The target was a bacterial DUF433 domain-containing protein.

Target sequence: MDTPNPLVEIDPEKLGGTPVFFGTRVPIQNLFDCLEEGESLNQFLDQFPTVTRAQALAVLEESKQRLILSYARTA

Starting minibinder sequence: SMAERLLQILKDRYALYRSGKKSKEYLVRFVEAYLASNEAEKGKPVKSPADMKAYDEIISLSEEILAELNQ

A model of the two together, with the target as the first chain:
Amino acid sequence: MDTPNPLVEIDPEKLGGTPVFFGTRVPIQNLFDCLEEGESLNQFLDQFPTVTRAQALAVLEESKQRLILSYARTA
Amino acid sequence: SMAERLLQILKDRYALYRSGKKSKEYLVRFVEAYLASNEAEKGKPVKSPADMKAYDEIISLSEEILAELNQ
């Protein structure tokens, strides 16, 4: 109860410790690989159904905020 | 079918690796996640015989790819 569920987990027995969506074996990077190939978020979720839409959107939102915040701090 | 589409996606990603467009590390990450995801889907009830065959092929091909990449 002290902390919310993390968005990302690292498990040495999953893909050598590559960061994955919490509760899955799907690397965070696979979402970005899929989008960079021109596929939709819906296509990613179809390929990796253990990832929820909410999880994928949260990763995208955090990535967006970190990037924007980075530039705001250097202005 | 969905399962047959998933099989074709796996074949396409393997081809990208074979052509040099994607790295070994990329393919390992994709296939390990894909194998785990499709094993979970295969274990769910109410699958047509065609879907079960496609899931079996996905699993078999995924395992063959990982064996190759771990040489």

None of these binders was made or tested, so all structures and outcomes are computed predictions.

The first trial was R29N, in the binder's second helix, where Arg29 lay against the target's Gln29 and formed a salt bridge with its Asp33. The predicted interface was less stable than that of the starting design, which remained the baseline. The variant could not be placed reliably, but a short, neutral asparagine would presumably give up the charge pairing.

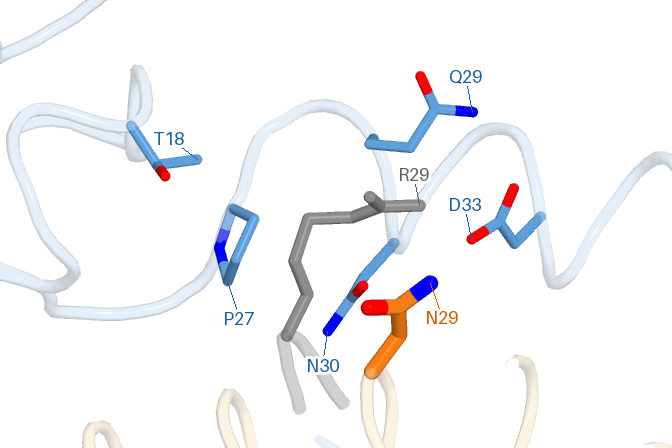
R29N, with the old side chain in gray, the new one in orange and target residues, including Gln29, Asn30 and Asp33, in blue. These views use one predicted model apiece and draw its polar contacts as dashes; a bond that most other predictions lack is treated as absent in the text.

Next came R13N/A33L. Arg13, in the first helix, made a salt bridge to target Glu39 and a hydrogen bond to target Gln47, while Ala33, in the second, touched the target's Val26 and Phe48. The predicted effect on binding was detrimental. No dependable binding geometry emerged, and either the lost charge or the added bulk could have been responsible.

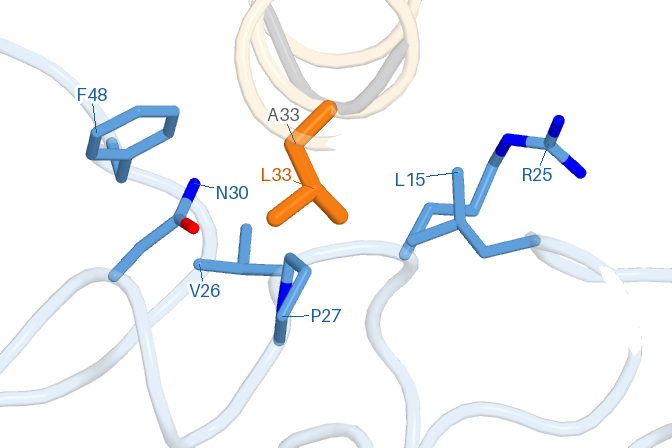
A33L overlaid on the earlier design's pose, near target Val26, Pro27 and Phe48.

R13K changed the same arginine, the partner of target Glu39 and Gln47, on its own. This variant showed a gain in predicted affinity and became the baseline. Lys13 formed salt bridges with the target's Glu37 and Glu39, and the binder's Lys22 and Tyr26 gained packing against that Glu37. Lysine kept the positive charge and may have fitted this acidic patch more comfortably.

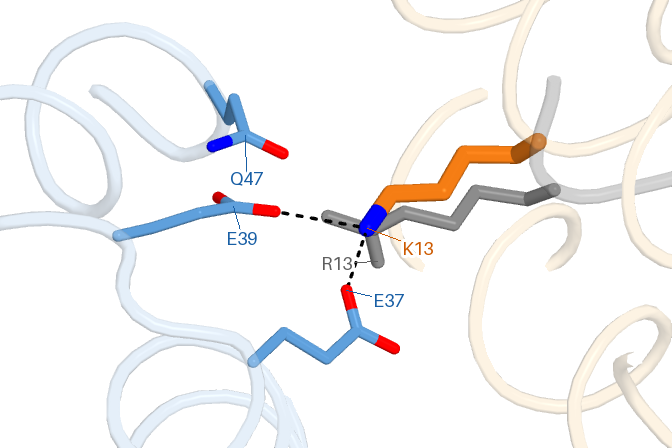
R13K with target Glu37, Glu39 and Gln47.

K22Y/Y26H/E41V altered the binder's loop and second helix. Lys22 had a salt bridge to target Glu37, Tyr26 hydrogen-bonded to that glutamate and touched target Asp33, and Glu41 rested on target Pro49. The modeled interface was worse than the baseline's. The new contacts were uncertain, though weaker pairing with Glu37 was one possible cause.

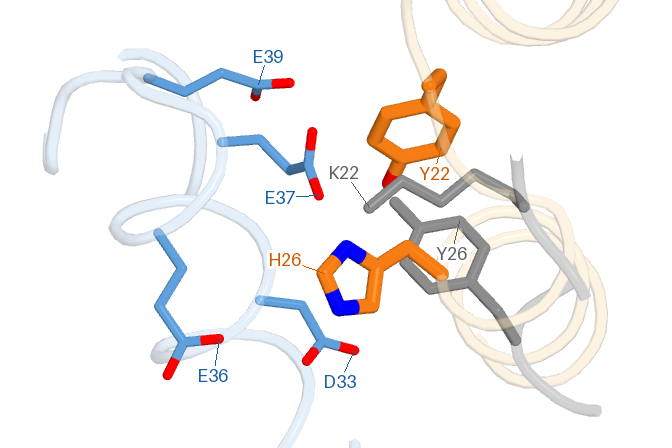
Y26H and K22Y with target Asp33, Glu37 and Glu39.

K13L/S19K replaced the lysine bridging target Glu37 and Glu39, along with a first-helix serine that had no consistent target contact. When the pair was modeled, the complex was strongly destabilized, with no clear docking arrangement. Leucine cannot pair with carboxylates, and a lysine at position 19 apparently did not compensate.

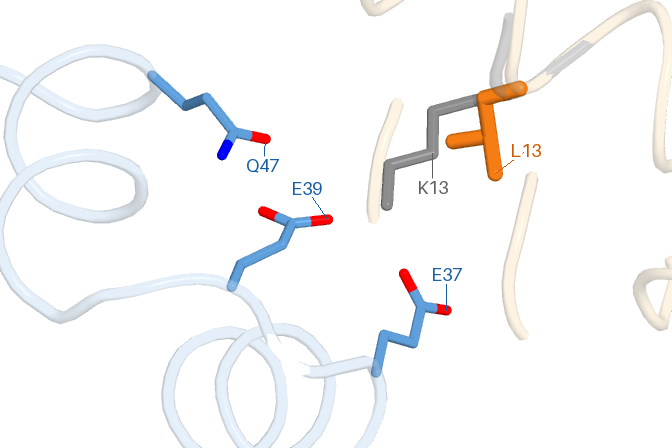
K13L overlaid on the earlier pose, with target Glu37, Glu39 and Gln47.

A33I enlarged an alanine that, in this baseline, touched only target Phe48. With isoleucine in place, the target was predicted to be engaged better, and the mutation was kept. Ile33 reached the target's Pro27 and Asn30 as well as Phe48, probably filling this largely nonpolar patch more fully. Binder Leu6 and Ile9 also picked up target Pro49 and Asp46, respectively, while Tyr26 lost its packing against target Asp33.

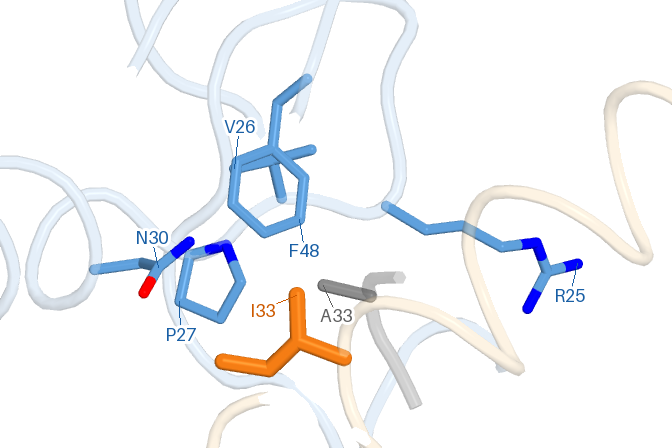
A33I with target Pro27, Asn30 and Phe48.

Y26E replaced the second-helix tyrosine that now lay against target Glu37 and hydrogen-bonded to target Glu39. The predicted interface was far less stable. There was no trustworthy structure to inspect, but exchanging an aromatic ring for a negative charge beside these glutamates would likely cost packing and add repulsion.

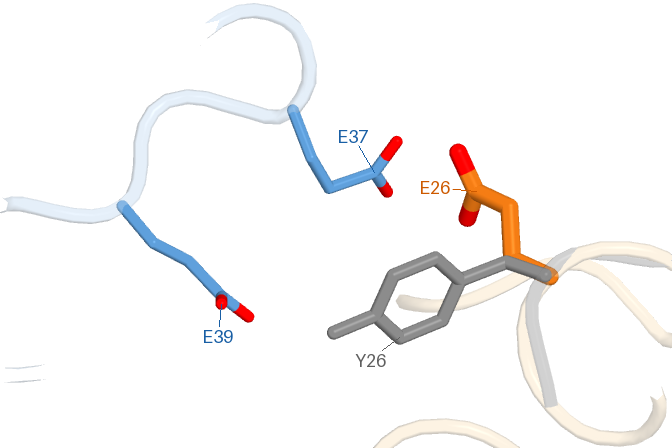
Y26E overlaid on the earlier pose, beside target Glu37 and Glu39.

M2L/I9V/Y26L changed that tyrosine together with two first-helix residues: Met2, which touched target Pro49, and Ile9, which touched target Asp46 and Gln47. The computed effect on binding was strongly detrimental, and the binder's position was unresolved. Leucine lacks tyrosine's hydroxyl and valine has less reach than isoleucine, but their effects could not be separated.

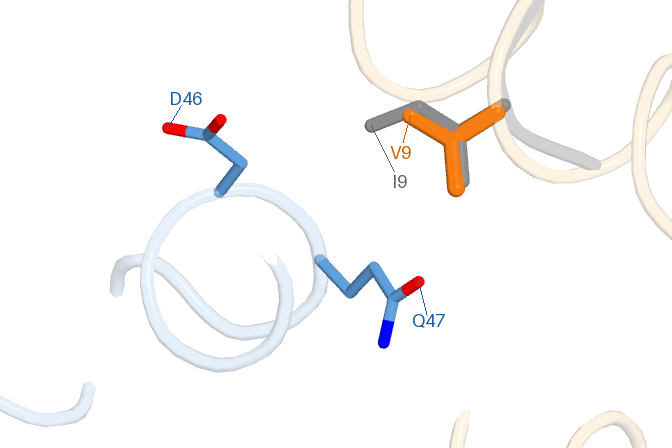
I9V overlaid on the earlier pose, with target Asp46 and Gln47.

S37D put a carboxylate on the second helix, where Ser37 only grazed the target's Arg25, Val26 and Thr50. The variant showed a large loss in predicted affinity. It had no reliable placement, so contacts could not explain why an acid fared so poorly near an arginine.

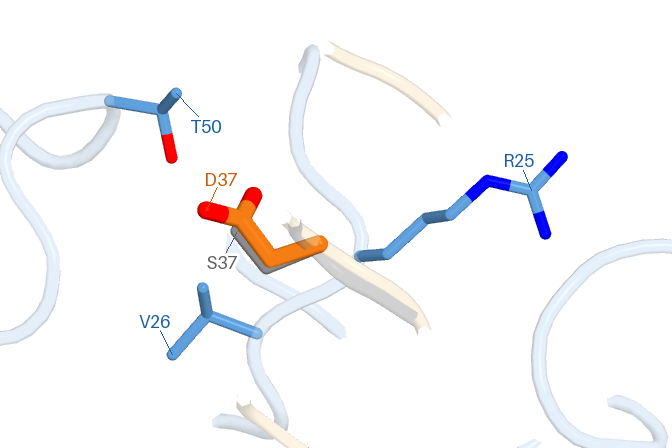
S37D overlaid on the earlier pose, with target Arg25, Val26 and Thr50.

K21S/I33V changed a loop lysine with no lasting target contact and trimmed the isoleucine lying against target Pro27, Asn30 and Phe48. The modeled interface was better than the baseline's, and both mutations were carried forward. Val33 kept those contacts and added target Val26, Ser21 brushed target Glu37, and Tyr26 gained packing against target Glu39. Valine may have been the neater fit, though neither mutation was tried alone.

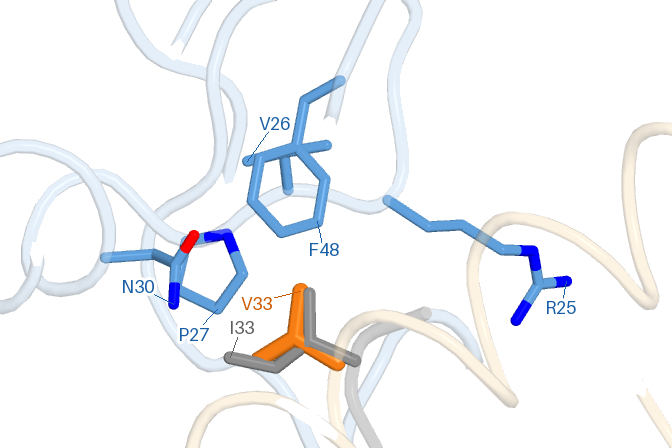
I33V with target Val26, Pro27, Asn30 and Phe48.

S37D was then tried on this new baseline, where Ser37 still skimmed target Arg25, Val26 and Thr50. The modeled complex was greatly destabilized, again without a well-defined arrangement. Whatever disfavored aspartate, the move to Ser21 and Val33 had not relieved it.

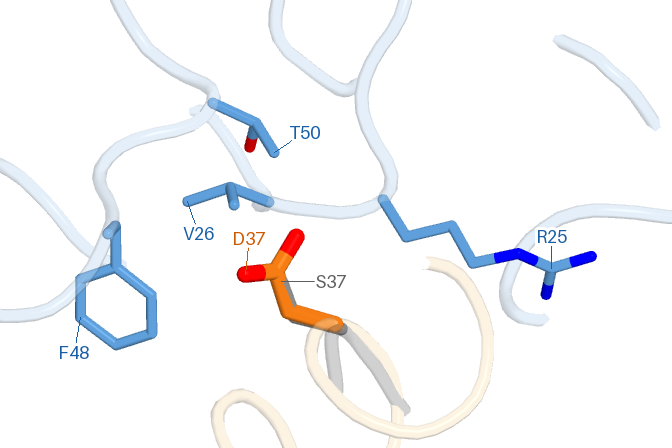
S37D overlaid on the earlier pose, with target Arg25, Val26, Phe48 and Thr50.

A40L enlarged a second-helix alanine that sat against target Arg25. With leucine there, the target was predicted to be engaged less well. Leu40 made only glancing contact with the target's Gly23, Thr24 and Arg25, and binder Tyr26 lost its packing against target Glu39. A small side chain probably let the helix lie closer to this target loop.

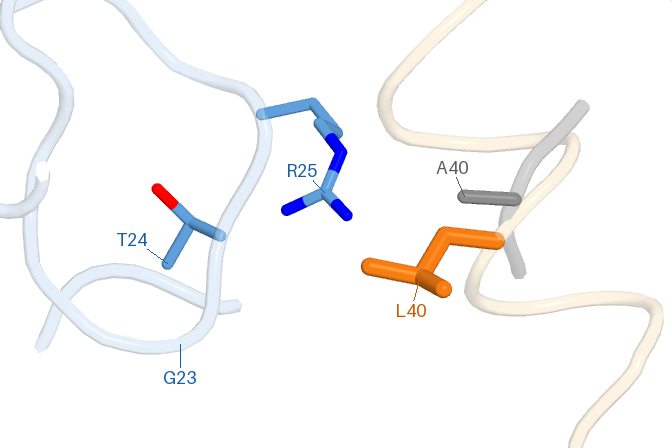
A40L with target Gly23, Thr24 and Arg25.

V33A shortened the valine nestled among target Val26, Pro27, Asn30 and Phe48. The predicted interface was less stable, so valine stayed. Ala33 retained only Phe48, and the binder's first helix lost contacts with target Pro49 and Asp46. Gains elsewhere, including a salt bridge from Lys22 to target Glu37, apparently did not make up for the lost packing.

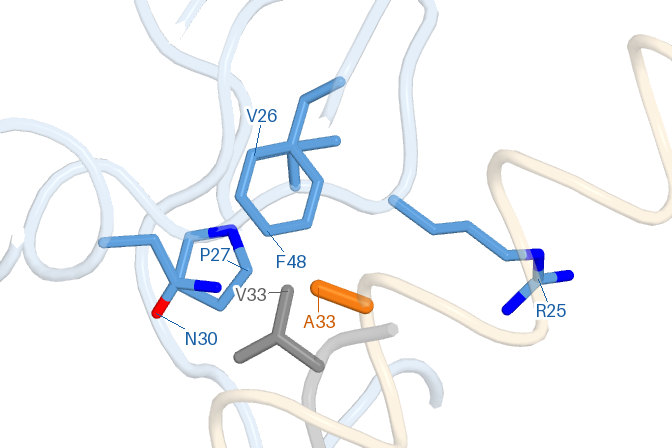
V33A with target Val26, Pro27, Asn30 and Phe48.

K13Q replaced the lysine that now paired with target Glu39 and hydrogen-bonded to target Gln47. The predicted effect on binding was strongly detrimental, and no convincing complex emerged. Glutamine can donate hydrogen bonds but is neutral, which suggested that the charge mattered, in line with the earlier asparagine and leucine variants.

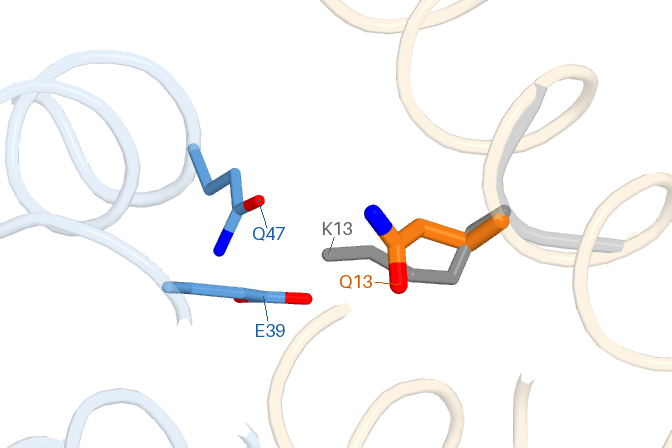
K13Q overlaid on the earlier pose, with target Glu39 and Gln47.

S21Y/F30N/V33L changed the loop serine near target Glu37, the second-helix phenylalanine lying on target Gln47 and Phe48, and the valine in the patch around target Pro27. This variant showed a large loss in computed affinity, and its contacts could not be assigned. Losing the aromatic ring was a plausible cause, as was a poor fit for Leu33, which had also appeared in an earlier unfavorable combination.

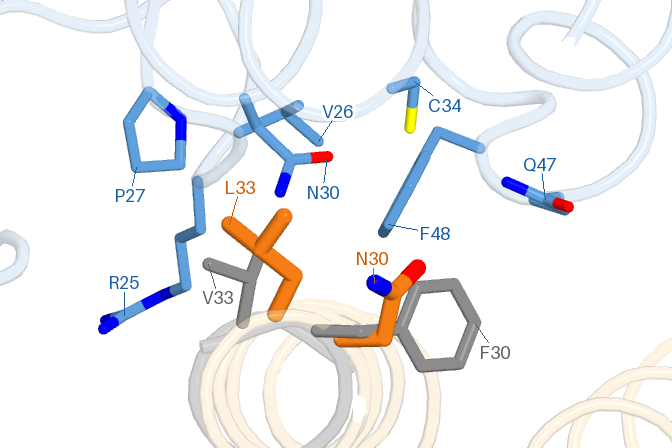
V33L and F30N overlaid on the earlier pose, with target Pro27, Asn30, Gln47 and Phe48.

L16K/V33A/S37D combined a change at Leu16, a first-helix residue with no regular target contact, with two familiar mutations. Val33 touched target Val26, Pro27, Asn30 and Phe48, while Ser37 barely reached target Arg25, Val26 and Thr50. The modeled interface was far better than the baseline's, and all three mutations were kept.

Asp37 hydrogen-bonded to the backbone of target Arg25 and to target Thr50, and packed against the target's Val26 and Thr50. Ala33 touched target Pro27 and Phe48, Ala36 settled against target Leu15 and Arg25, and Arg29 gained a backbone hydrogen bond with target Asn30, although Ile9 lost target Asp46. V33A and S37D had each been unfavorable alone, so perhaps the smaller residue at 33 let the helix sit where aspartate could make its hydrogen bonds. Lys16 found no steady partner, but a contribution from its charge could not be excluded.

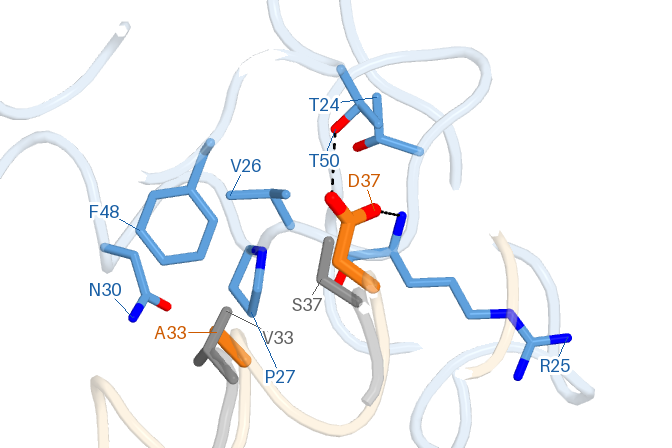
V33A and S37D with target Arg25, Val26, Pro27, Phe48 and Thr50.

That design was the best overall and was predicted to bind far better than the start. It carried R13K/L16K/K21S/S37D, with position 33 back at its original alanine.

Final sequence: SMAERLLQILKDKYAKYRSGSKSKEYLVRFVEAYLADNEAEKGKPVKSPADMKAYDEIISLSEEILAELNQ

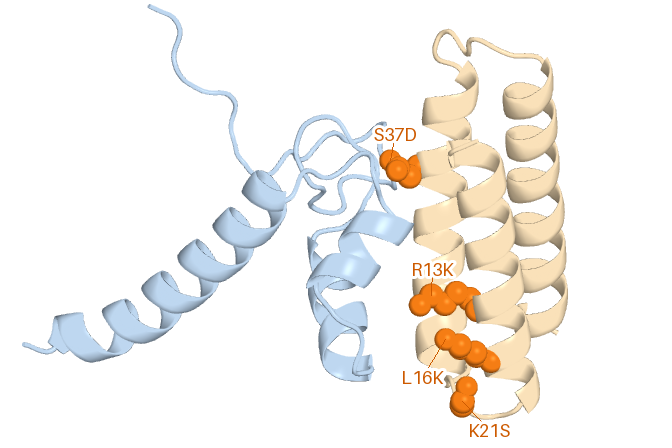
The whole final complex, with the target in pale blue, the binder in pale orange and side chains that differ from the start as orange spheres.

Against the target's acidic Asp33, Glu37 and Glu39, the predictions favored positive charges and hydrogen-bond donors on the binder: lysine at 13, arginine at 29 and tyrosine at 26, with Lys22 alongside. Around the target's Gln47, Phe48 and Pro49, the favored design offered nonpolar and aromatic side chains from Met2, Leu6, Ile9, Phe30 and Tyr34, though none of these was varied alone. Neutral residues at 13, an acid at 26, asparagine at 29 and leucine at 40 looked best avoided, and leucine at 33 appeared only in unfavorable combinations.

Near the target's Arg25 and Thr50, the predictions favored choosing binder positions 33 and 37 together. With serine at 37, a beta-branched valine or isoleucine at 33 did better than alanine, but aspartate at 37 fared badly beside either. The strongest predicted binding came from a small Ala33 and a hydrogen-bonding Asp37, in a design that also carried Lys16.